The target is a CheW-like domain-containing protein from Methylophaga, possibly just one domain of it: MSEQGNFVHCMLIPLEQRYLLLPNTAVAEVLPMPKLNQQSQSRIKISWREQDMPIVDLEQLLGQQTHSTSASKVCIVNALNRDSELTVYAFPCWGAPQLITVNEFALQPTHDESHSEYIHCQLKIGNKVAVIPQLDNIESYLKNLA

The starting binder is a 77-residue helical minibinder: MSEERIERIEERFEELEEEFEELIEEEEEEGDDEEKRLLREVRREYDFYKANKDNPRIPIIAGPLILLKMQFIIRRQ

The two are predicted to dock like this:
Amino acid sequence: MSEQGNFVHCMLIPLEQRYLLLPNTAVAEVLPMPKLNQQSQSRIKISWREQDMPIVDLEQLLGQQTHSTSASKVCIVNALNRDSELTVYAFPCWGAPQLITVNEFALQPTHDESHSEYIHCQLKIGNKVAVIPQLDNIESYLKNLA
Amino acid sequence: MSEERIERIEERFEELEEEFEELIEEEEEEGDDEEKRLLREVRREYDFYKANKDNPRIPIIAGPLILLKMQFIIRRQ
Repeated sequence: MSEQGNFVHCMLIPLEQRYLLLPNTAVAEVLPMPKLNQQSQSRIKISWREQDMPIVDLEQLLGQQTHSTSASKVCIVNALNRDSELTVYAFPCWGAPQLITVNEFALQPTHDESHSEYIHCQLKIGNKVAVIPQLDNIESYLKNLA
Repeated sequence: MSEERIERIEERFEELEEEFEELIEEEEEEGDDEEKRLLREVRREYDFYKANKDNPRIPIIAGPLILLKMQFIIRRQ
């Protein structure tokens, strides 16, 4: 190993109560929260680069009471399973995402496993609680809202 | 629980490995500098995963992150 302790470059994205952990290559852009385009009760969208995209609050999907309007930013993500229905989507974020390098010594899986189809695992990074999302399932959820 | 997650990660890597190796060969000849750097980064991370996967923290935590990076770089095409 040429550089001890550096192996995965990630974005640590602040949610309302915890953090979202994504590889750096997943994130297209971070922007101030735009005005929400509410077409229906079940479908909230934002405009970005002349296209509308859905916004999804992961903690709300996990069954938490959230205040999505208190998010100051959006984190725009390229769809993993890109098609004509979904090319990009966004997570609300409660602060500035951080670039971090994930290594084997900094990660501690938590015993408190929130069983949700929308997360792969929950872990501790220092004193922060983060989740690695199941992007396939989140994107399937977004496609089914249409 | 942990064993099932590890098996799923391995299956996903096996599904993508051939396509990833083909992409590496193509982009080393024709890719721009940024694409080459990203591919080398992901290859190094995958090599690390393979060398250390007997430690279950690697496939449970690092594995999904590396897998996502591999999927994103393959699907940028």

The site centres on target strands carrying V8, C10, L21, P23, H120 and I132. Around them lie helical residues T25, A26, L135 and D136, a loop bearing L107 and P109, and another loop running from A79 to T87. The binder lays its third helix across this surface, with helices 1 and 2 touching the edges. All structures and binding effects here are computed, and none is a laboratory measurement.

## Trial 1: positions 45 and 68

The substitutions are E to D at position 45 and L to Y at position 68. Set against the starting design, this variant is predicted to bind much more strongly, and it becomes the current lead.

In helix 3, L68 packs on target P23 and L135. Tyrosine keeps both, reaches L80, and hydrogen bonds to the target backbone at P133 and L135. A ring tipped with a hydroxyl suits a greasy patch bordered by exposed backbone. The shorter D45, in helix 2, nearly loses touch with target F7 and V8, so Y68 is the likelier contributor, though it is not tested alone.

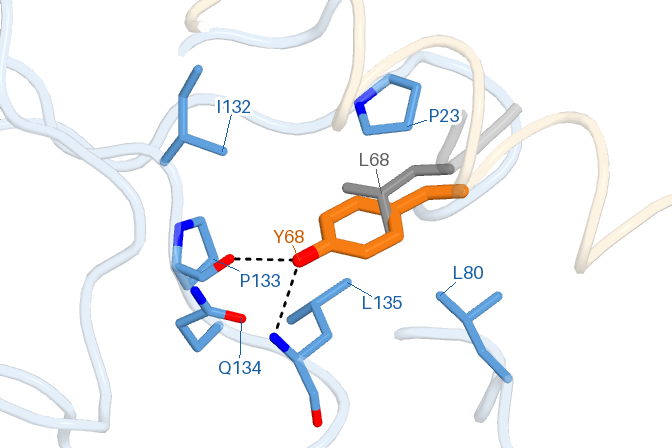
L to Y at position 68 near target P23, L80, P133 and L135, with the old side chain gray, the new one orange and target residues blue. Throughout, dashed lines are the polar contacts of just the one model drawn; the text follows the consensus of the predictions, so the two can differ.

## Trial 2: positions 44 and 64

What R to H at position 44 and P to Q at position 64 produce is essentially unaltered predicted binding. The current lead stays.

H44 finds a hydrogen bond to target N6. Q64 hydrogen bonds to target H120 but gives up the proline's packing on I132, and binder R12 loses its salt bridge to target D136. The gains and losses may simply cancel.

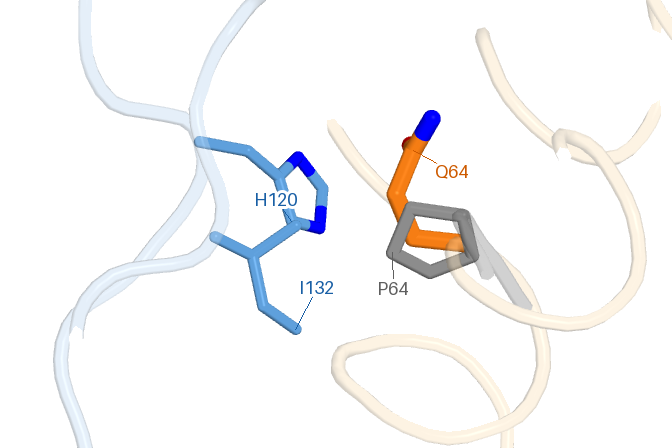
P to Q at position 64, with target H120 and I132.

## Trial 3: positions 38 and 68

Here we have L to I at position 38 and Y to D at position 68. Predicted binding goes sharply down, and neither is kept.

Residue 38 hardly reaches the target in either form. D68 retains only target L80, losing P23, L135 and the backbone hydrogen bonds. Aspartate is probably too short for the patch, and it puts a charge beside nonpolar side chains.

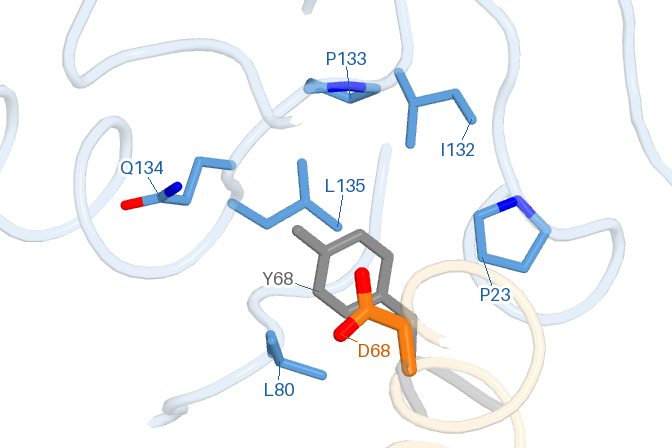
Y to D at position 68, with target P23, L80, P133 and L135.

## Trial 4: positions 65 and 66

Applying L to V at position 65 and I to G at position 66 yields a far looser binder in the prediction, so the current lead stands.

The variant has no reliable placement on the target. In the lead, L65 rests on target C10, L21, L22 and I132, and I66 covers V8. Both substitutions remove hydrophobic bulk from the middle of the interface, and glycine may also destabilize the helix.

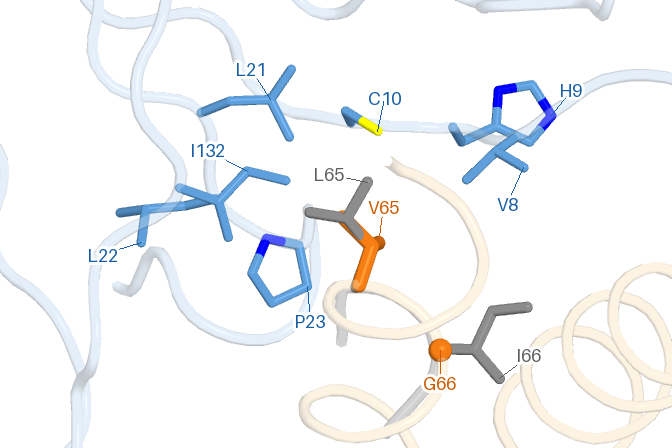
L to V at position 65 and I to G at position 66, with target V8, C10, L21, L22 and I132.

## Trial 5: positions 5, 48, 69 and 72

This variant carries R to L at position 5, F to W at 48, K to S at 69 and F to I at 72. Against the current lead it is a stronger predicted binder, and all four go forward.

L5, in helix 1, still packs on target H120, without arginine's backbone hydrogen bond. W48 sits on target F7, where phenylalanine touched N6. Small, polar S69 lets go of target P23 and hydrogen bonds to T25, while I72 trades T25 for A26 and L80 and keeps N78. The smaller pair may fit this end of the site better, but the credit belongs to the whole set.

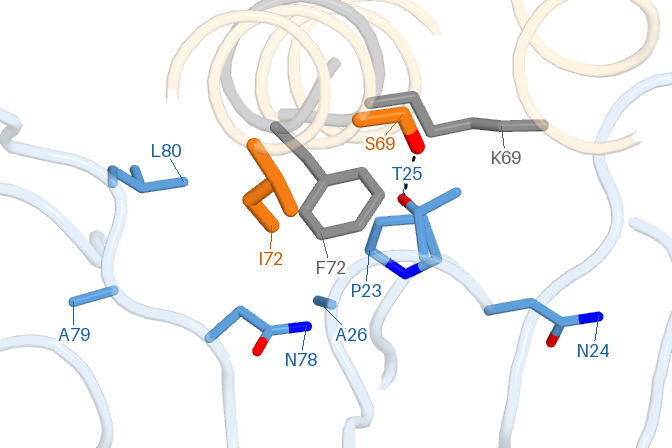
F to I at position 72 and K to S at position 69, with target P23, T25, A26, N78 and L80.

## Trial 6: positions 9, 36, 68 and 69

What comes of I to L at position 9, K to R at 36, Y to G at 68 and S to K at 69 is much weaker predicted binding. The set is dropped.

Residues 9 and 36 make little or no contact. K69 exchanges target T25 for P23 and hydrogen bonds to H9 and N24, and earlier leads accommodated lysine here. That points to G68, which only grazes target P23 and L80 and has no side chain to replace tyrosine's hydrogen bonds.

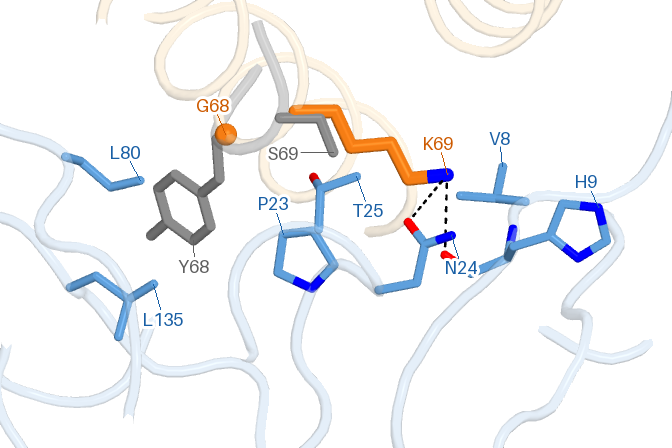
Y to G at position 68 and S to K at position 69, with target H9, P23, N24, T25, L80 and L135.

## Trial 7: positions 19, 57, 61 and 68

Take E to K at position 19, R to Q at 57, I to L at 61 and Y to R at 68. The computed direction for binding is steeply downward, and the current lead is unchanged.

L61 keeps target L107 and P109, and Q57 settles on P109. K19 loses the salt bridge to target R82. R68 still packs on target P23, L80 and L135 and adds salt bridges to D136 and E139, but the backbone hydrogen bonds disappear. Exposed ion pairs may be poor compensation for the ring and its hydroxyl, although the charge reversal at 19 could share the blame.

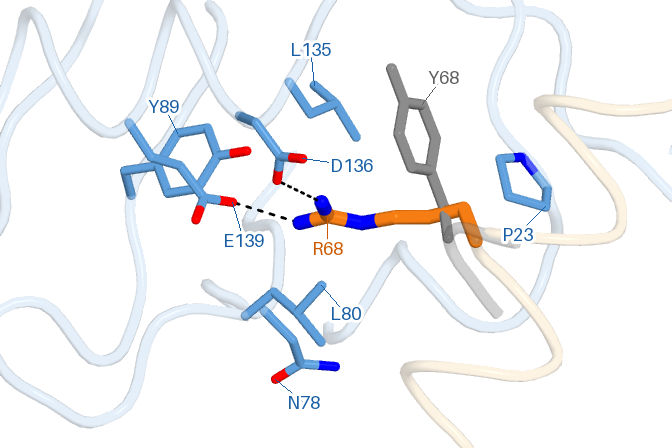
Y to R at position 68, with target P23, L80, L135, D136 and E139.

## Trial 8: positions 57, 62 and 64

Introducing R to Y at position 57, A to P at 62 and P to K at 64 is expected to give a much looser binder. None is retained.

No dependable bound arrangement emerges. In the lead, residues 57 and 62 only brush the target, while P64 packs on target H120 and I132. Glutamine was tolerated at 64, so proline is not essential there, but lysine's charge may fit badly. A new proline at 62 could also distort helix 3.

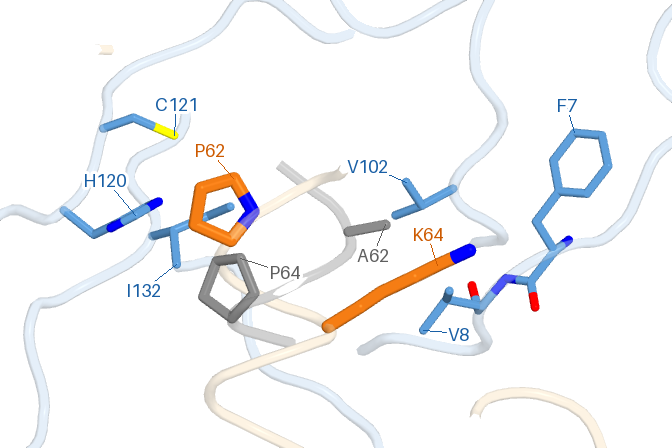
P to K at position 64 and A to P at position 62, laid onto the earlier design's pose near target V8, H120 and I132.

## Trial 9: positions 69, 71, 74 and 75

The variant with S to Y at position 69, Q to F at 71, I to D at 74 and R to D at 75 is predicted to bind far more weakly than the current lead, which stays.

Its position on the target is uncertain, so the lead's contacts are our only guide. There, R75 hydrogen bonds to the target backbone at A79, N81, S84 and L86, and aspartate lacks both the reach and the donor groups. Larger rings might also crowd target T25 at position 69 and L80 at position 71.

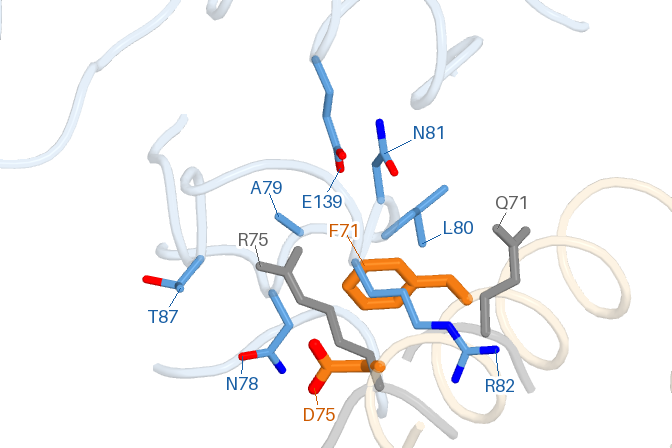
R to D at position 75 and Q to F at position 71, laid onto the earlier design's pose near target A79, L80, N81 and R82.

## Trial 10: positions 12, 38 and 60

What R to N at position 12, L to F at 38 and I to L at 60 deliver is about the same computed binding. They are not carried forward.

N12 loses the salt bridge to target D136, which suggests that this peripheral pair is dispensable. F38 makes no lasting contact. Residue 60 hydrogen bonds to target H120 through its own backbone, which leucine does just as isoleucine did.

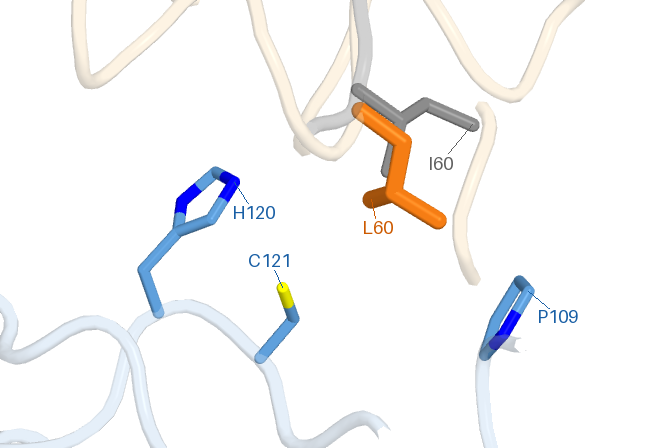
I to L at position 60, with target P109, H120 and C121.

## Trial 11: positions 8 and 58

With R to E at position 8 and I to V at position 58, predicted binding shows no real movement, and the current lead remains.

Residue 8 stays clear of the target with either charge, and V58 merely skims target E104. Presumably there is little interaction here to gain or lose.

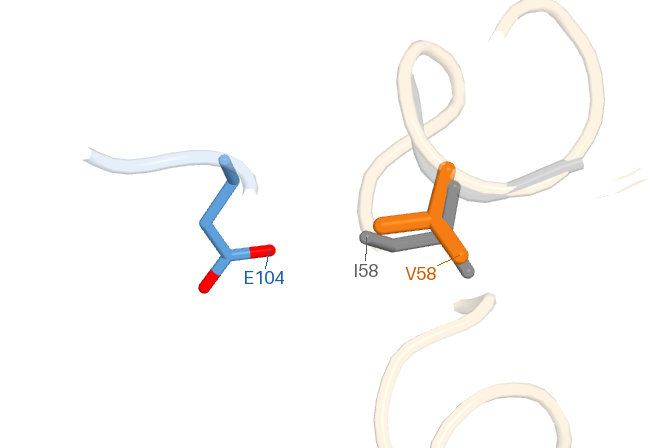
I to V at position 58, with target E104.

## Trial 12: positions 57, 60, 61 and 65

Putting in R to E at position 57, I to V at 60, I to E at 61 and L to T at 65 yields a far looser modelled binder. The set is discarded.

The prediction cannot place this variant with confidence. In the lead, I61 lies on target L107 and P109, and L65 fills the patch around C10, L21 and I132. A carboxylate and a short polar side chain probably suit these nonpolar surfaces poorly.

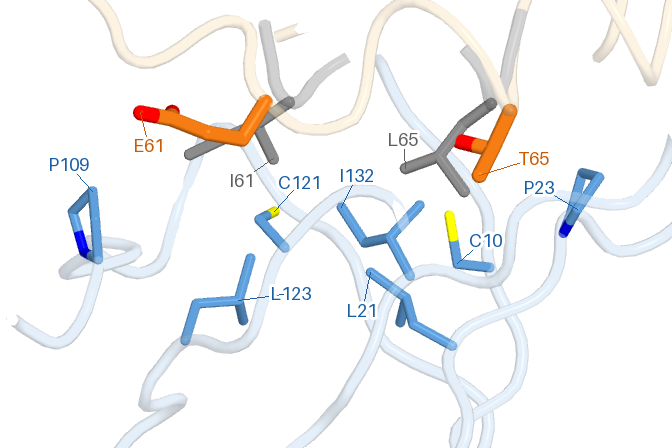
L to T at position 65 and I to E at position 61, with target C10, L21, P109 and I132.

## Trial 13: positions 45, 60 and 74

The substitutions are D to E at position 45, I to L at 60 and I to L at 74. Compared with the current lead, this variant is a stronger predicted binder and takes its place.

E45, the original residue, packs on target V8 as aspartate did. Its neighbour, binder R44, now packs on target G5 and hydrogen bonds to the backbone of G5 and F7. L60 adds packing on target P109, and L74 still only grazes R82. Since L60 brought no evident gain in trial 10, better seating of helix 2 is a plausible explanation, though an unproven one.

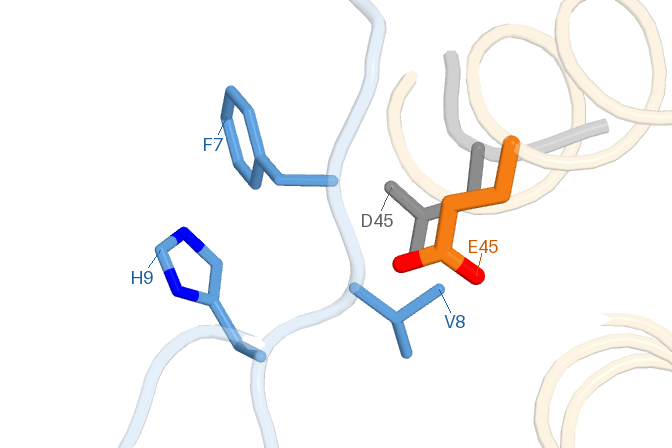
D to E at position 45, with target F7, V8 and H9.

## Trial 14: positions 44 and 62

What R to E at position 44 and A to L at position 62 produce is weaker predicted binding, so both are left behind.

E44 loses arginine's hold on target G5 and F7. L62 gains target V8, N103 and E104, but binder P64 comes off target I132 and L65 comes off C10. The extra bulk may nudge helix 3 out of place, an effect that cannot be separated from the loss at 44.

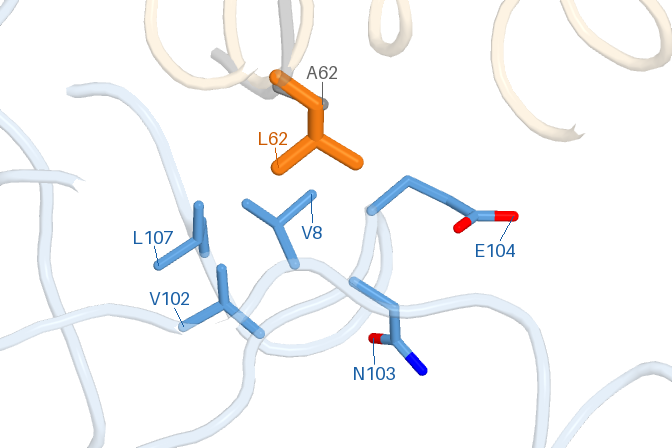
A to L at position 62, with target V8, N103, E104 and L107.

## Trial 15: positions 41, 60 and 62

For E to L at position 41, L to Q at 60 and A to S at 62, the predicted direction of binding is downward. The current lead holds.

L41 packs on target H9, Q60 preserves leucine's contacts, and S62 hydrogen bonds to target E104. These local contacts do not explain the drop. Binder R44 does lose part of its grip on target G5 and F7, which may contribute.

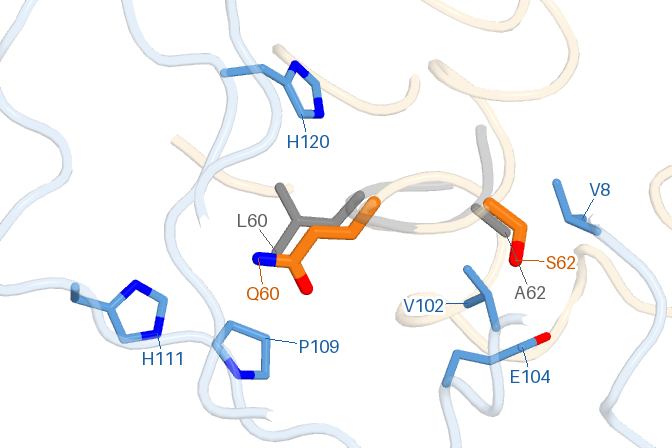
L to Q at position 60 and A to S at position 62, with target E104, P109 and H120.

## Trial 16: positions 8, 65 and 75

Applied to this binder, R to V at position 8, L to F at 65 and R to K at 75 yield looser predicted binding, and they are not kept.

V8 of the binder stays away from the target. F65 spreads onto target V8 and P23, while binder W48 loses target V8 and N103, hinting at crowding. K75 keeps much of arginine's network but loses the hydrogen bond to the target's A79 backbone. Either change could be responsible.

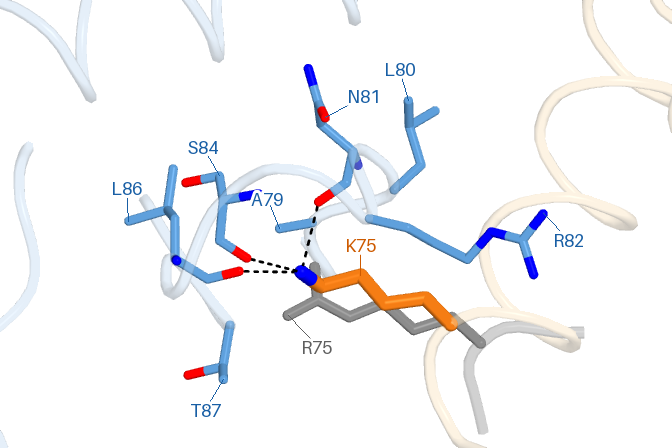
R to K at position 75, with target A79, N81, S84 and L86.

## The resulting design

The best design is the one from trial 13: MSEELIERIEERFEELEEEFEELIEEEEEEGDDEEKRLLREVRREYDWYKANKDNPRIPLIAGPLILYSMQIILRRQ

It differs from the start by L5, W48, L60, Y68, S69, I72 and L74. It is predicted to bind much more strongly, with a confidently modelled interface.

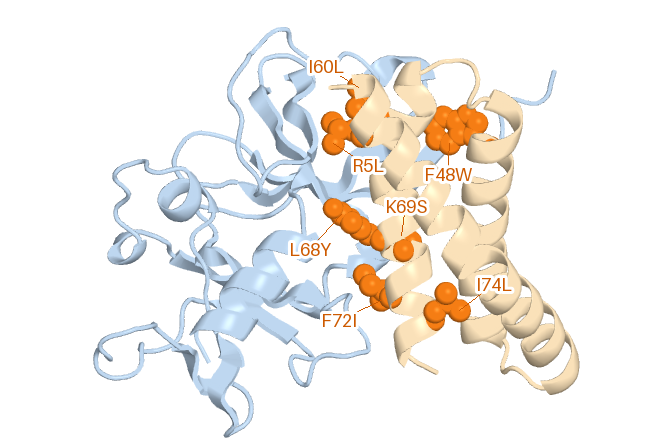
The final complex, with the target pale blue, the binder pale orange and side chains that differ from the start as orange spheres.

## What this target wants

The predictions favor an interface carried by helix 3, bearing in mind that these substitutions are all judged in groups. Binder position 68 does best as tyrosine, covering target P23, L80 and L135 while hydrogen bonding to the nearby backbone. Medium aliphatic side chains suit the centre: L65 on target C10, L21 and I132, I61 on L107 and P109, and I66 on V8. Further along, the favored combination is S69 against target T25, I72 against A26 and L80, and R75 reaching the backbone of the A79 to T87 loop. On helix 2, R44, E45 and W48 hold the target's G5 to V8 stretch.

The predictions argue against charge or glycine at binder position 68, shrinking or polarizing the hydrophobic centre, enlarging L65, replacing A62, and putting acidic residues at 44 or 75. Binder positions 8, 12, 38 and 58 appear tolerant, and extra contacts at the edge seem worth little if the central packing is disturbed.